# Fitting a nanobody to a helix and its neighbouring strands

This site on a flavin reductase-like domain-containing protein from Actinomycetota poses a mixed chemical problem. A helix presents nonpolar side chains, nearby strands offer backbone hydrogen bonds, and the surrounding loops carry charges. A binder has to cover the greasy surface without leaving buried polar groups unpaired.

The binder here is a nanobody. Every structure and outcome below is a computed prediction, with no laboratory measurement behind it.

Target sequence: MIDPVLKRSLGQMIKGVEVVGAHHEGVSRAFCSHWVTQVSFEEPIVMSSVSPKHDTYPLMVASGQFSVSILAGDQVDVGQYFSYPGRKFRYIADEYLDELPGSRLPVVRNCIAWLRCEIFQQMTMVDHELLFARVVEVGPGRLKEPPLLYSSRLGWRITGDKAREPGTSVRDALLERLAAAGFDAGPDDDGDDA

Starting nanobody: ELQLVESGGGLVQAGGSLTVSCAASGRSISTYFMAWSRQAPGKERELVAGIAPGGYTLYADTVKGRFTISRDNAKNTLYLQMNSLKPEDTAMYYCAAFVLGTTRTGGLQKYWGQGTQVTVSG

A model of the two together, with the target as the first chain:
Amino acid sequence: MIDPVLKRSLGQMIKGVEVVGAHHEGVSRAFCSHWVTQVSFEEPIVMSSVSPKHDTYPLMVASGQFSVSILAGDQVDVGQYFSYPGRKFRYIADEYLDELPGSRLPVVRNCIAWLRCEIFQQMTMVDHELLFARVVEVGPGRLKEPPLLYSSRLGWRITGDKAREPGTSVRDALLERLAAAGFDAGPDDDGDDA
Amino acid sequence: ELQLVESGGGLVQAGGSLTVSCAASGRSISTYFMAWSRQAPGKERELVAGIAPGGYTLYADTVKGRFTISRDNAKNTLYLQMNSLKPEDTAMYYCAAFVLGTTRTGGLQKYWGQGTQVTVSG
Repeated sequence: MIDPVLKRSLGQMIKGVEVVGAHHEGVSRAFCSHWVTQVSFEEPIVMSSVSPKHDTYPLMVASGQFSVSILAGDQVDVGQYFSYPGRKFRYIADEYLDELPGSRLPVVRNCIAWLRCEIFQQMTMVDHELLFARVVEVGPGRLKEPPLLYSSRLGWRITGDKAREPGTSVRDALLERLAAAGFDAGPDDDGDDA
Repeated sequence: ELQLVESGGGLVQAGGSLTVSCAASGRSISTYFMAWSRQAPGKERELVAGIAPGGYTLYADTVKGRFTISRDNAKNTLYLQMNSLKPEDTAMYYCAAFVLGTTRTGGLQKYWGQGTQVTVSG
């Protein structure tokens, strides 16, 4: 029994929208995923959490690799297709997909960017498999387009206005508070990627 | 070490049926993704069917509806039932097993049998 408050709370987690594809020996499959994330800076590592019920999962295992296509905000139709009914009607998937040379991985045409990922580790997590992979190739596309977002409470979303007012610094305000409390803030960290 | 031995291939008339088998030894197949692939002369090897540890199956478009993959974990054996056979199904049929490692350095492990020939005449 799932607590309704817990379910609603988890449903507020905003997620990216990626199409995960795989190919093995002449068979390609893809599915829309909200459970792909970067998990390391030093190496470009991503994790894909995948139900073993998806046709794509066995191809990911058999080939040892998968693609990630980062969807743009104007690609809700692609995201919906690879969620439903596209799993049942693969013939029309060809209008959304290109095939990479060599690996033959399917990637979404006109996406923000696609990644080719080589799996090095798998962990079973109850009803999903966590596949950890190194990004070994990237195909940039519409990098300046706003990405497509999703949560189960809000549905498909696109980023809009900036959350921080121009000309303000949340960092500087926090450093001022630390100084007033008698703490040394330490060396400045310039990284945008954490 | 997992070893795979195919059997049951042979000559069959178009429209006929045949079952090929893959006997596994050394390890249980219960945790592997198991597959049948085939290779005709002059062509690349292609996936025919796969079955996940949980029993979910996948078929190539060219065989869906005609072929059935199944697994008997107690006998440690994988099967492919082939119905409505066509001359283009003529190929060497290979049994395969795949598993990913559970450590950062484990990687993909692949095991292949030697194959069994299926020839469809007519």

Numbering is sequential along each chain and follows no antibody scheme. Residues belong to the nanobody unless marked as the target's. Each mutant is made from, and compared with, the best design so far, called the incumbent.

## 1. G101Y

Q: In which direction, if any, does G101Y move predicted binding?

A: Downward. G101, in the CDR3 loop, makes a backbone-to-backbone hydrogen bond with target Q122. With tyrosine there, the model cannot place the nanobody reliably. The pairing may depend on glycine's small size or backbone freedom.

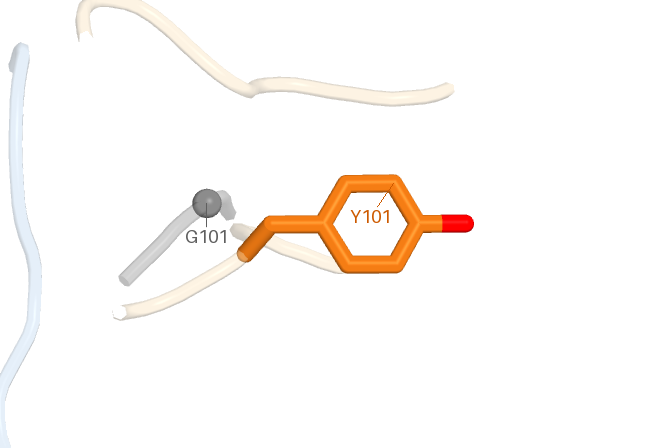
G101Y, with the old residue gray and the new orange; target residues, blue elsewhere, are too distant to be drawn. In every panel, a dashed line is a polar contact in that particular model; only those that persist from model to model count as bonds in the text.

## 2. F33Y

Q: Suppose someone swaps in F33Y. Is that a predicted upgrade for binding?

A: No, more of a wash. Either ring at this CDR1 position rests against target P58, and the added hydroxyl finds no new partner. F33 stays.

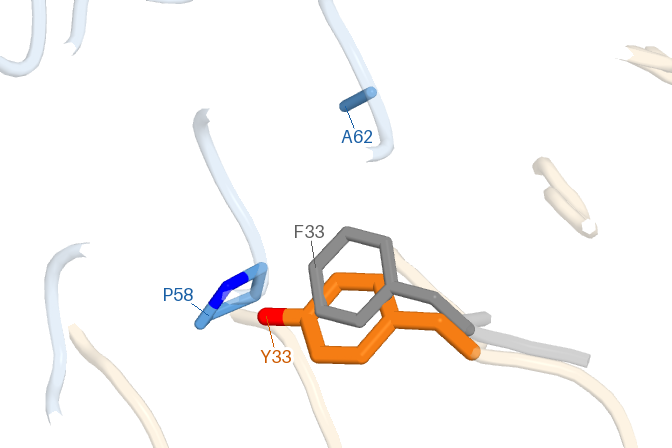
F33Y beside target P58 and A62.

## 3. F98M

Q: Does F98M weaken the modelled interaction?

A: Yes, it does. F98 in CDR3 lies against target H24 and A62, whereas the mutant has no dependable docking geometry. Methionine is also nonpolar, so the ring's flat, rigid shape probably matters.

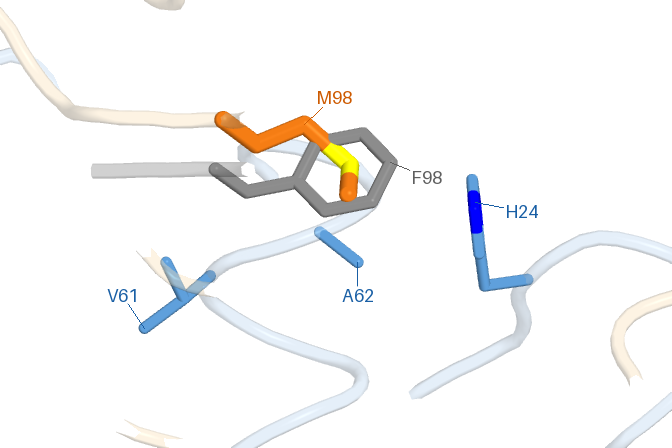
F98M with target H24, V61 and A62.

## 4. G101M

Q: Does G101M improve complementarity at the interface?

A: No, predicted binding worsens. The arrangement that pairs G101 with target Q122 becomes uncertain. Even a flexible, unbranched side chain seems hard to accommodate here.

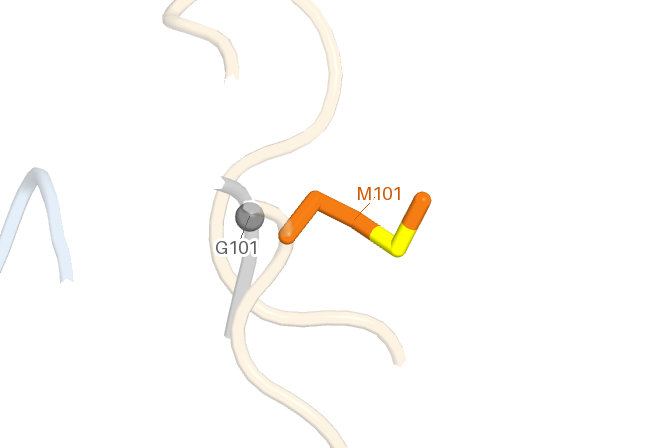
G101M, with no target residue near enough to show.

## 5. G101Q

Q: Which way, if at all, does predicted binding shift with G101Q?

A: Sharply downward. A polar replacement for the glycine bonded to target Q122 also yields no convincing complex. Aromatic, aliphatic and polar side chains all lose, which suggests that the loop needs glycine itself.

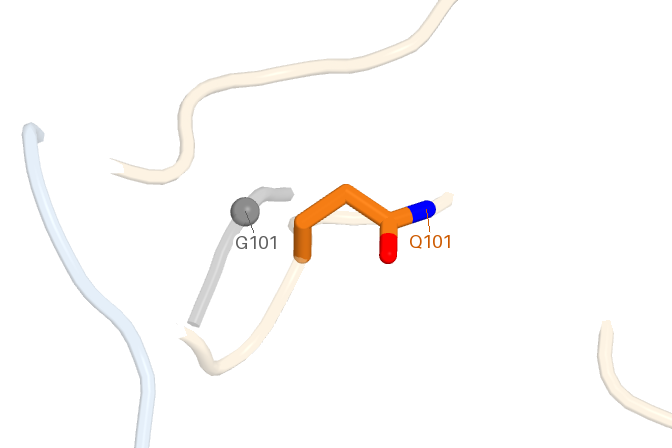
G101Q, with no target residue within drawing range.

## 6. T102A

Q: Would swapping in T102A be an upgrade for expected binding?

A: No, a downgrade. T102 in CDR3 has a backbone hydrogen bond to target Q121. Alanine keeps no lasting contact, and the neighbouring bond between G101 and target Q122 disappears too. Threonine may hold this stretch in a shape suited to the target strand.

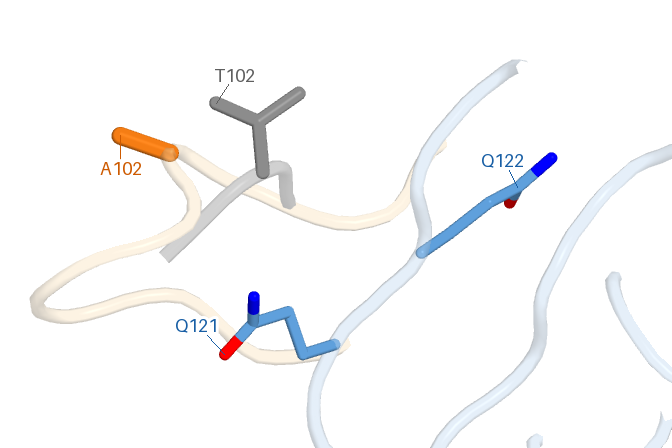
T102A beside target Q121 and Q122.

## 7. T102H

Q: Is T102H predicted to weaken the interaction?

A: Yes. Where threonine supports a bond to target Q121, histidine leaves the binding mode unresolved. Since both a smaller and a larger residue lose, threonine's compact, branched shape or its hydroxyl is probably useful.

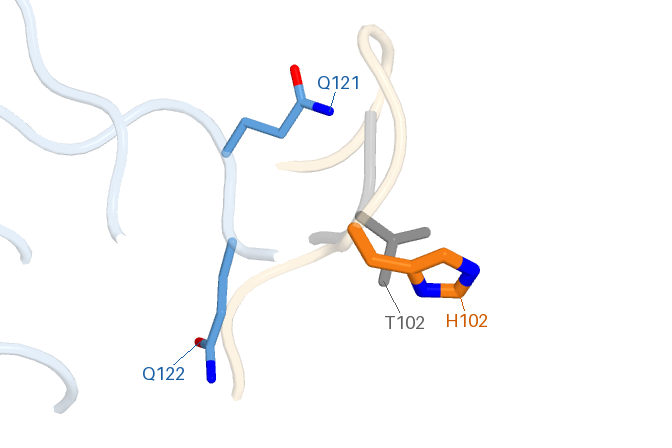
T102H with target Q121 and Q122.

## 8. L100F

Q: Does L100F improve the fit to the target?

A: No, computed binding is about the same. Phenylalanine at this CDR3 position covers target V61, I119 and Q122, as leucine does. However, F98 loses touch with target H24, and G101 loses its bond to target Q122. The ring seems to fit by displacing its neighbours, and is not kept.

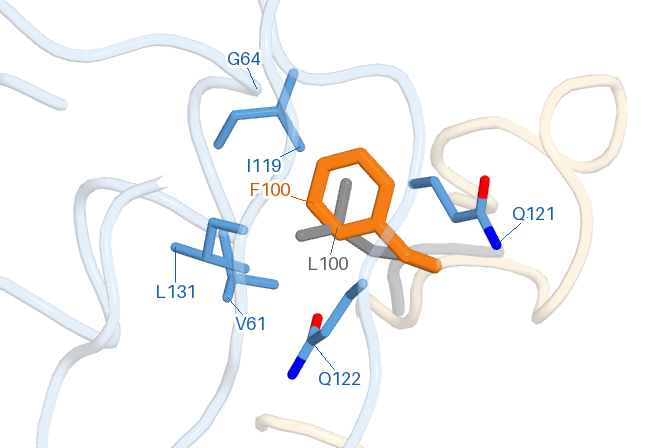
L100F among target V61, G64, I119, Q121, Q122 and L131.

## 9. G107V

Q: For G107V, what is the direction of any change in predicted binding?

A: Downward. G107 in CDR3 only grazes target F120, yet the valine mutant cannot be docked with confidence. A residue with little contact may still matter by letting a loop turn or approach closely.

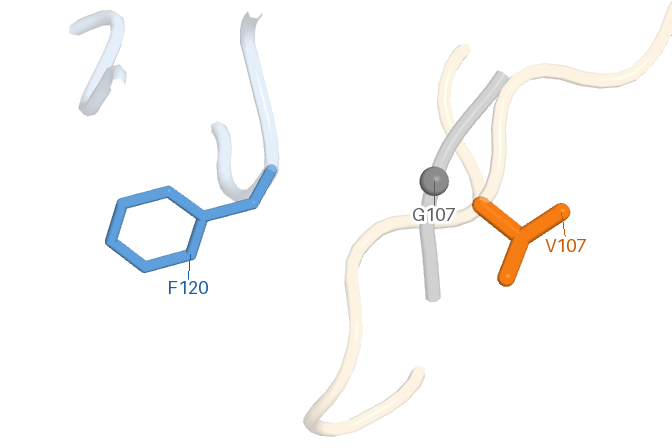
G107V next to target F120.

## 10. Y56S

Q: Suppose Y56S is introduced. Does modelled binding get an upgrade?

A: No, it comes out roughly even. Y56 in CDR2 leans on target K53, while serine merely brushes target P52 and K53. The ring's packing apparently contributes little, but with nothing gained, Y56 remains.

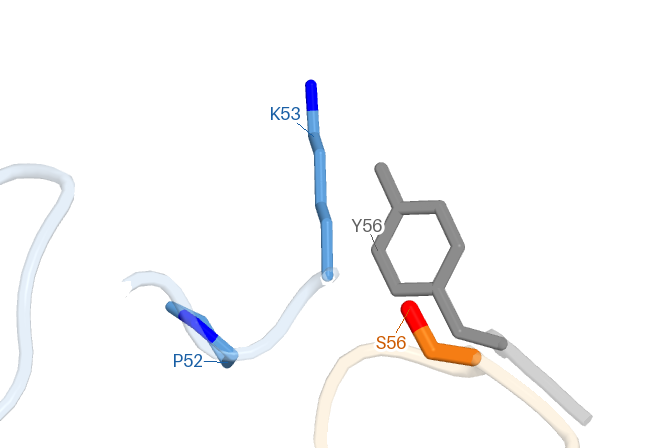
Y56S near target P52 and K53.

## 11. F98N

Q: Does F98N loosen the nanobody's predicted hold on the target?

A: Yes, greatly. The ring against target H24 and A62 gives way to a small amide, and no trustworthy pose emerges. The loss exceeds methionine's, plausibly because asparagine gives up nonpolar character as well as shape.

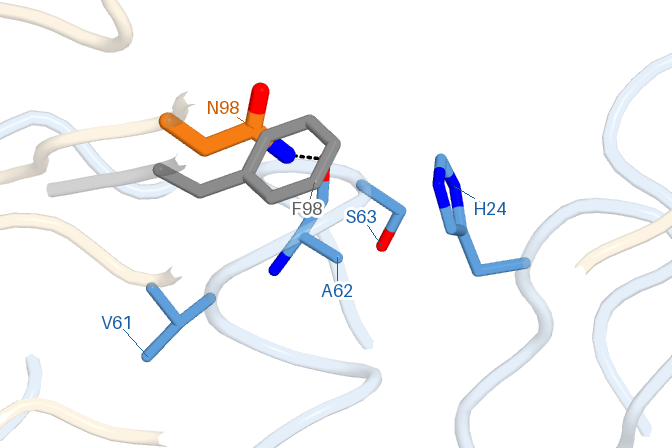
F98N with target H24, V61, A62 and S63.

## 12. K110F

Q: Does K110F make the surfaces more complementary?

A: No, predicted binding is far worse. K110 in CDR3 has only glancing contact with target A62, and the mutant's placement is uncertain. The contacts do not explain so large a loss.

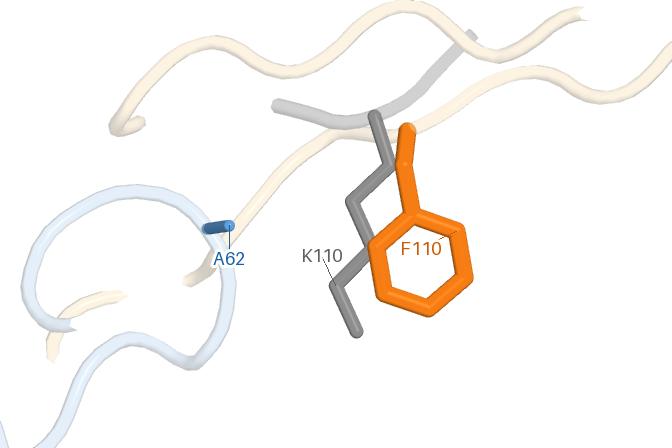
K110F beside target A62.

## 13. L100I

Q: In which direction, if any, does L100I move computed binding?

A: Upward, and this mutant replaces the starting design as incumbent. Isoleucine keeps leucine's contacts with target V61, I119 and Q122 and adds target Q121. G107 also gains a backbone-to-backbone hydrogen bond with target F120. Branching closer to the main chain may settle CDR3 against the strand.

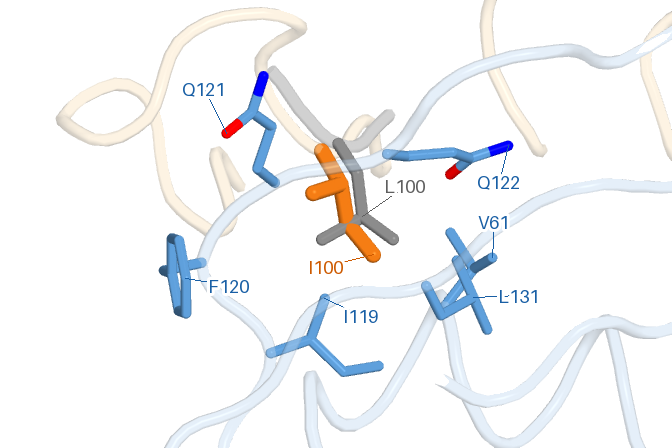
L100I among target V61, I119, F120, Q121, Q122 and L131.

## 14. Y56E

Q: Would Y56E be a predicted upgrade for binding?

A: No, it makes little difference and is not kept. In the incumbent, Y56 touches target K53, D55 and P58. Glutamate retains only the contact with target K53 and forms no salt bridge. An opposite charge nearby does not guarantee a gain.

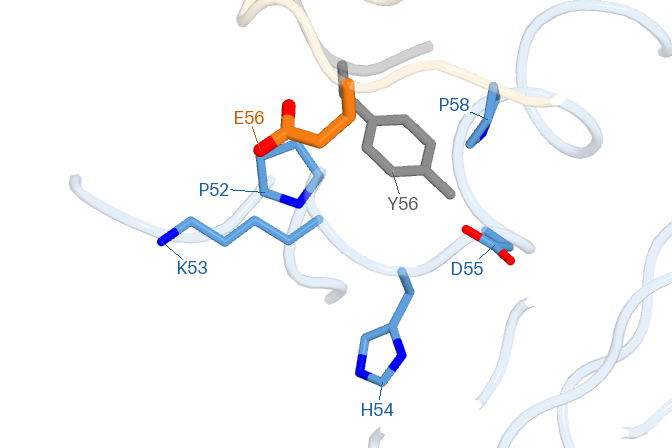
Y56E with target P52, K53, H54, D55 and P58.

## 15. I100T

Q: Does I100T weaken the modelled interaction?

A: Yes, severely. I100 nestles among target V61, I119, Q121 and Q122, but the threonine mutant finds no reliable position. Threonine branches at the same carbon, so branching alone is insufficient. The site appears to need nonpolar bulk, which leucine and phenylalanine also supply.

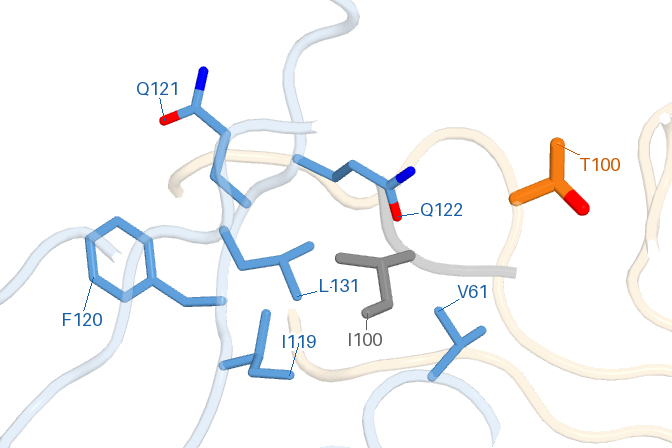
I100T laid onto the earlier design's pose, with target V61, I119, F120, Q121, Q122 and L131.

## 16. G107E

Q: Does G107E improve complementarity with the target?

A: No, expected binding worsens. Glycine's backbone bond to target F120 is lost, and glutamate makes no stable contact. Elsewhere, L58 meets target P58 and D61 gains a salt bridge with target R90, without making up the difference. As with valine, a side chain probably disturbs the loop's approach.

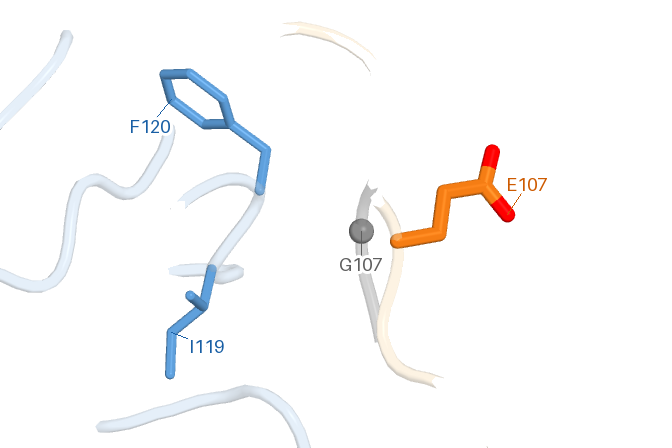
G107E near target I119 and F120.

## 17. A52T

Q: Which way, if at all, does predicted binding shift with A52T?

A: Strongly upward, making this the new incumbent. A52 in CDR2 has no consistent contact, whereas threonine reaches target P58. Framework W112 gains contact with target E25 as L47 stops packing there, and R104 loses its salt bridge with target E43 and its backbone bond to target Q121. Filling space beside the helix may help, though these mixed changes do not fully explain the size of the gain.

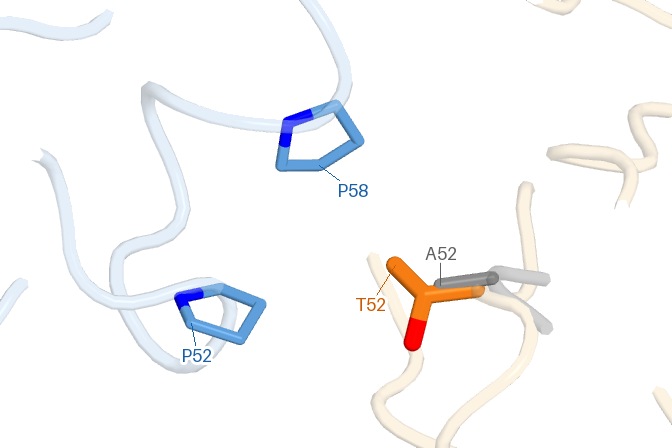
A52T beside target P52 and P58.

## 18. F33L

Q: Suppose someone swaps in F33L. Is that an upgrade for predicted binding?

A: Yes, an upgrade, and it is carried forward. F33 contacts target P58 and A62, and leucine adds target V61. L58 gains contact with target P58 as T52 loses it, and R104 recovers its salt bridge with target E43. A branched aliphatic chain may follow the helix surface better than the flat ring of phenylalanine or tyrosine.

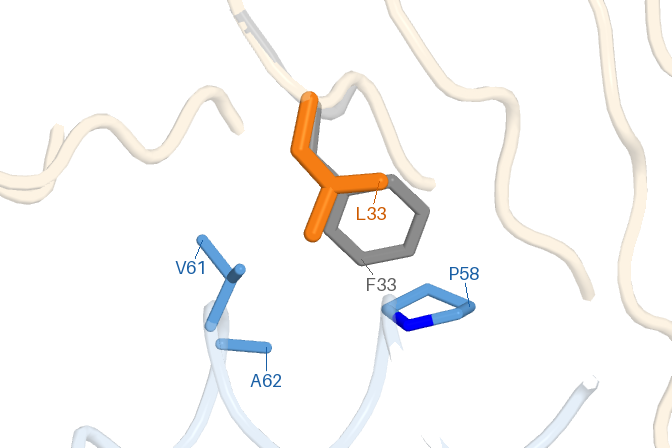
F33L with target P58, V61 and A62.

## What this target wants

The best design combines L100I, A52T and F33L, and is predicted to bind far better than the start, with a confidently modelled interface.

Final nanobody: ELQLVESGGGLVQAGGSLTVSCAASGRSISTYLMAWSRQAPGKERELVAGITPGGYTLYADTVKGRFTISRDNAKNTLYLQMNSLKPEDTAMYYCAAFVIGTTRTGGLQKYWGQGTQVTVSG

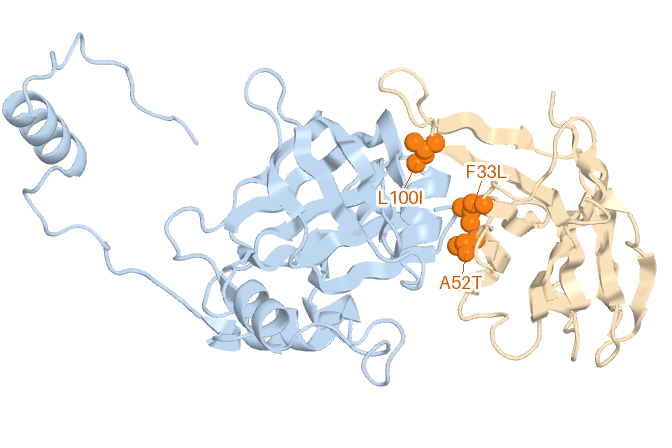
The final complex, with the target pale blue, the nanobody pale orange and side chains that differ from the start as orange spheres.

Against the target helix, the predictions favor closely fitted, mostly nonpolar side chains. L33 covers target P58, V61 and A62, the aromatic F98 spans target H24 and A62, and I100 links target V61 to the strand around target I119. Threonine is preferred to alanine at 52, where it finally rests on target Y57.

Along the strand, they favor backbone hydrogen bonds: G101 with target Q122, T102 with target Q121, and G107 with target F120.

Polar contacts complete the modelled interface, although no mutant tests them directly. Framework S37, R45 and the L47 backbone engage target E25, D61 pairs with target R29, and R104 pairs with target E43.

The predictions argue against replacing G101, T102 or G107, removing the ring at 98, putting a small polar residue at 100, or placing phenylalanine at 110. Position 56 tolerates serine and glutamate but gains from neither.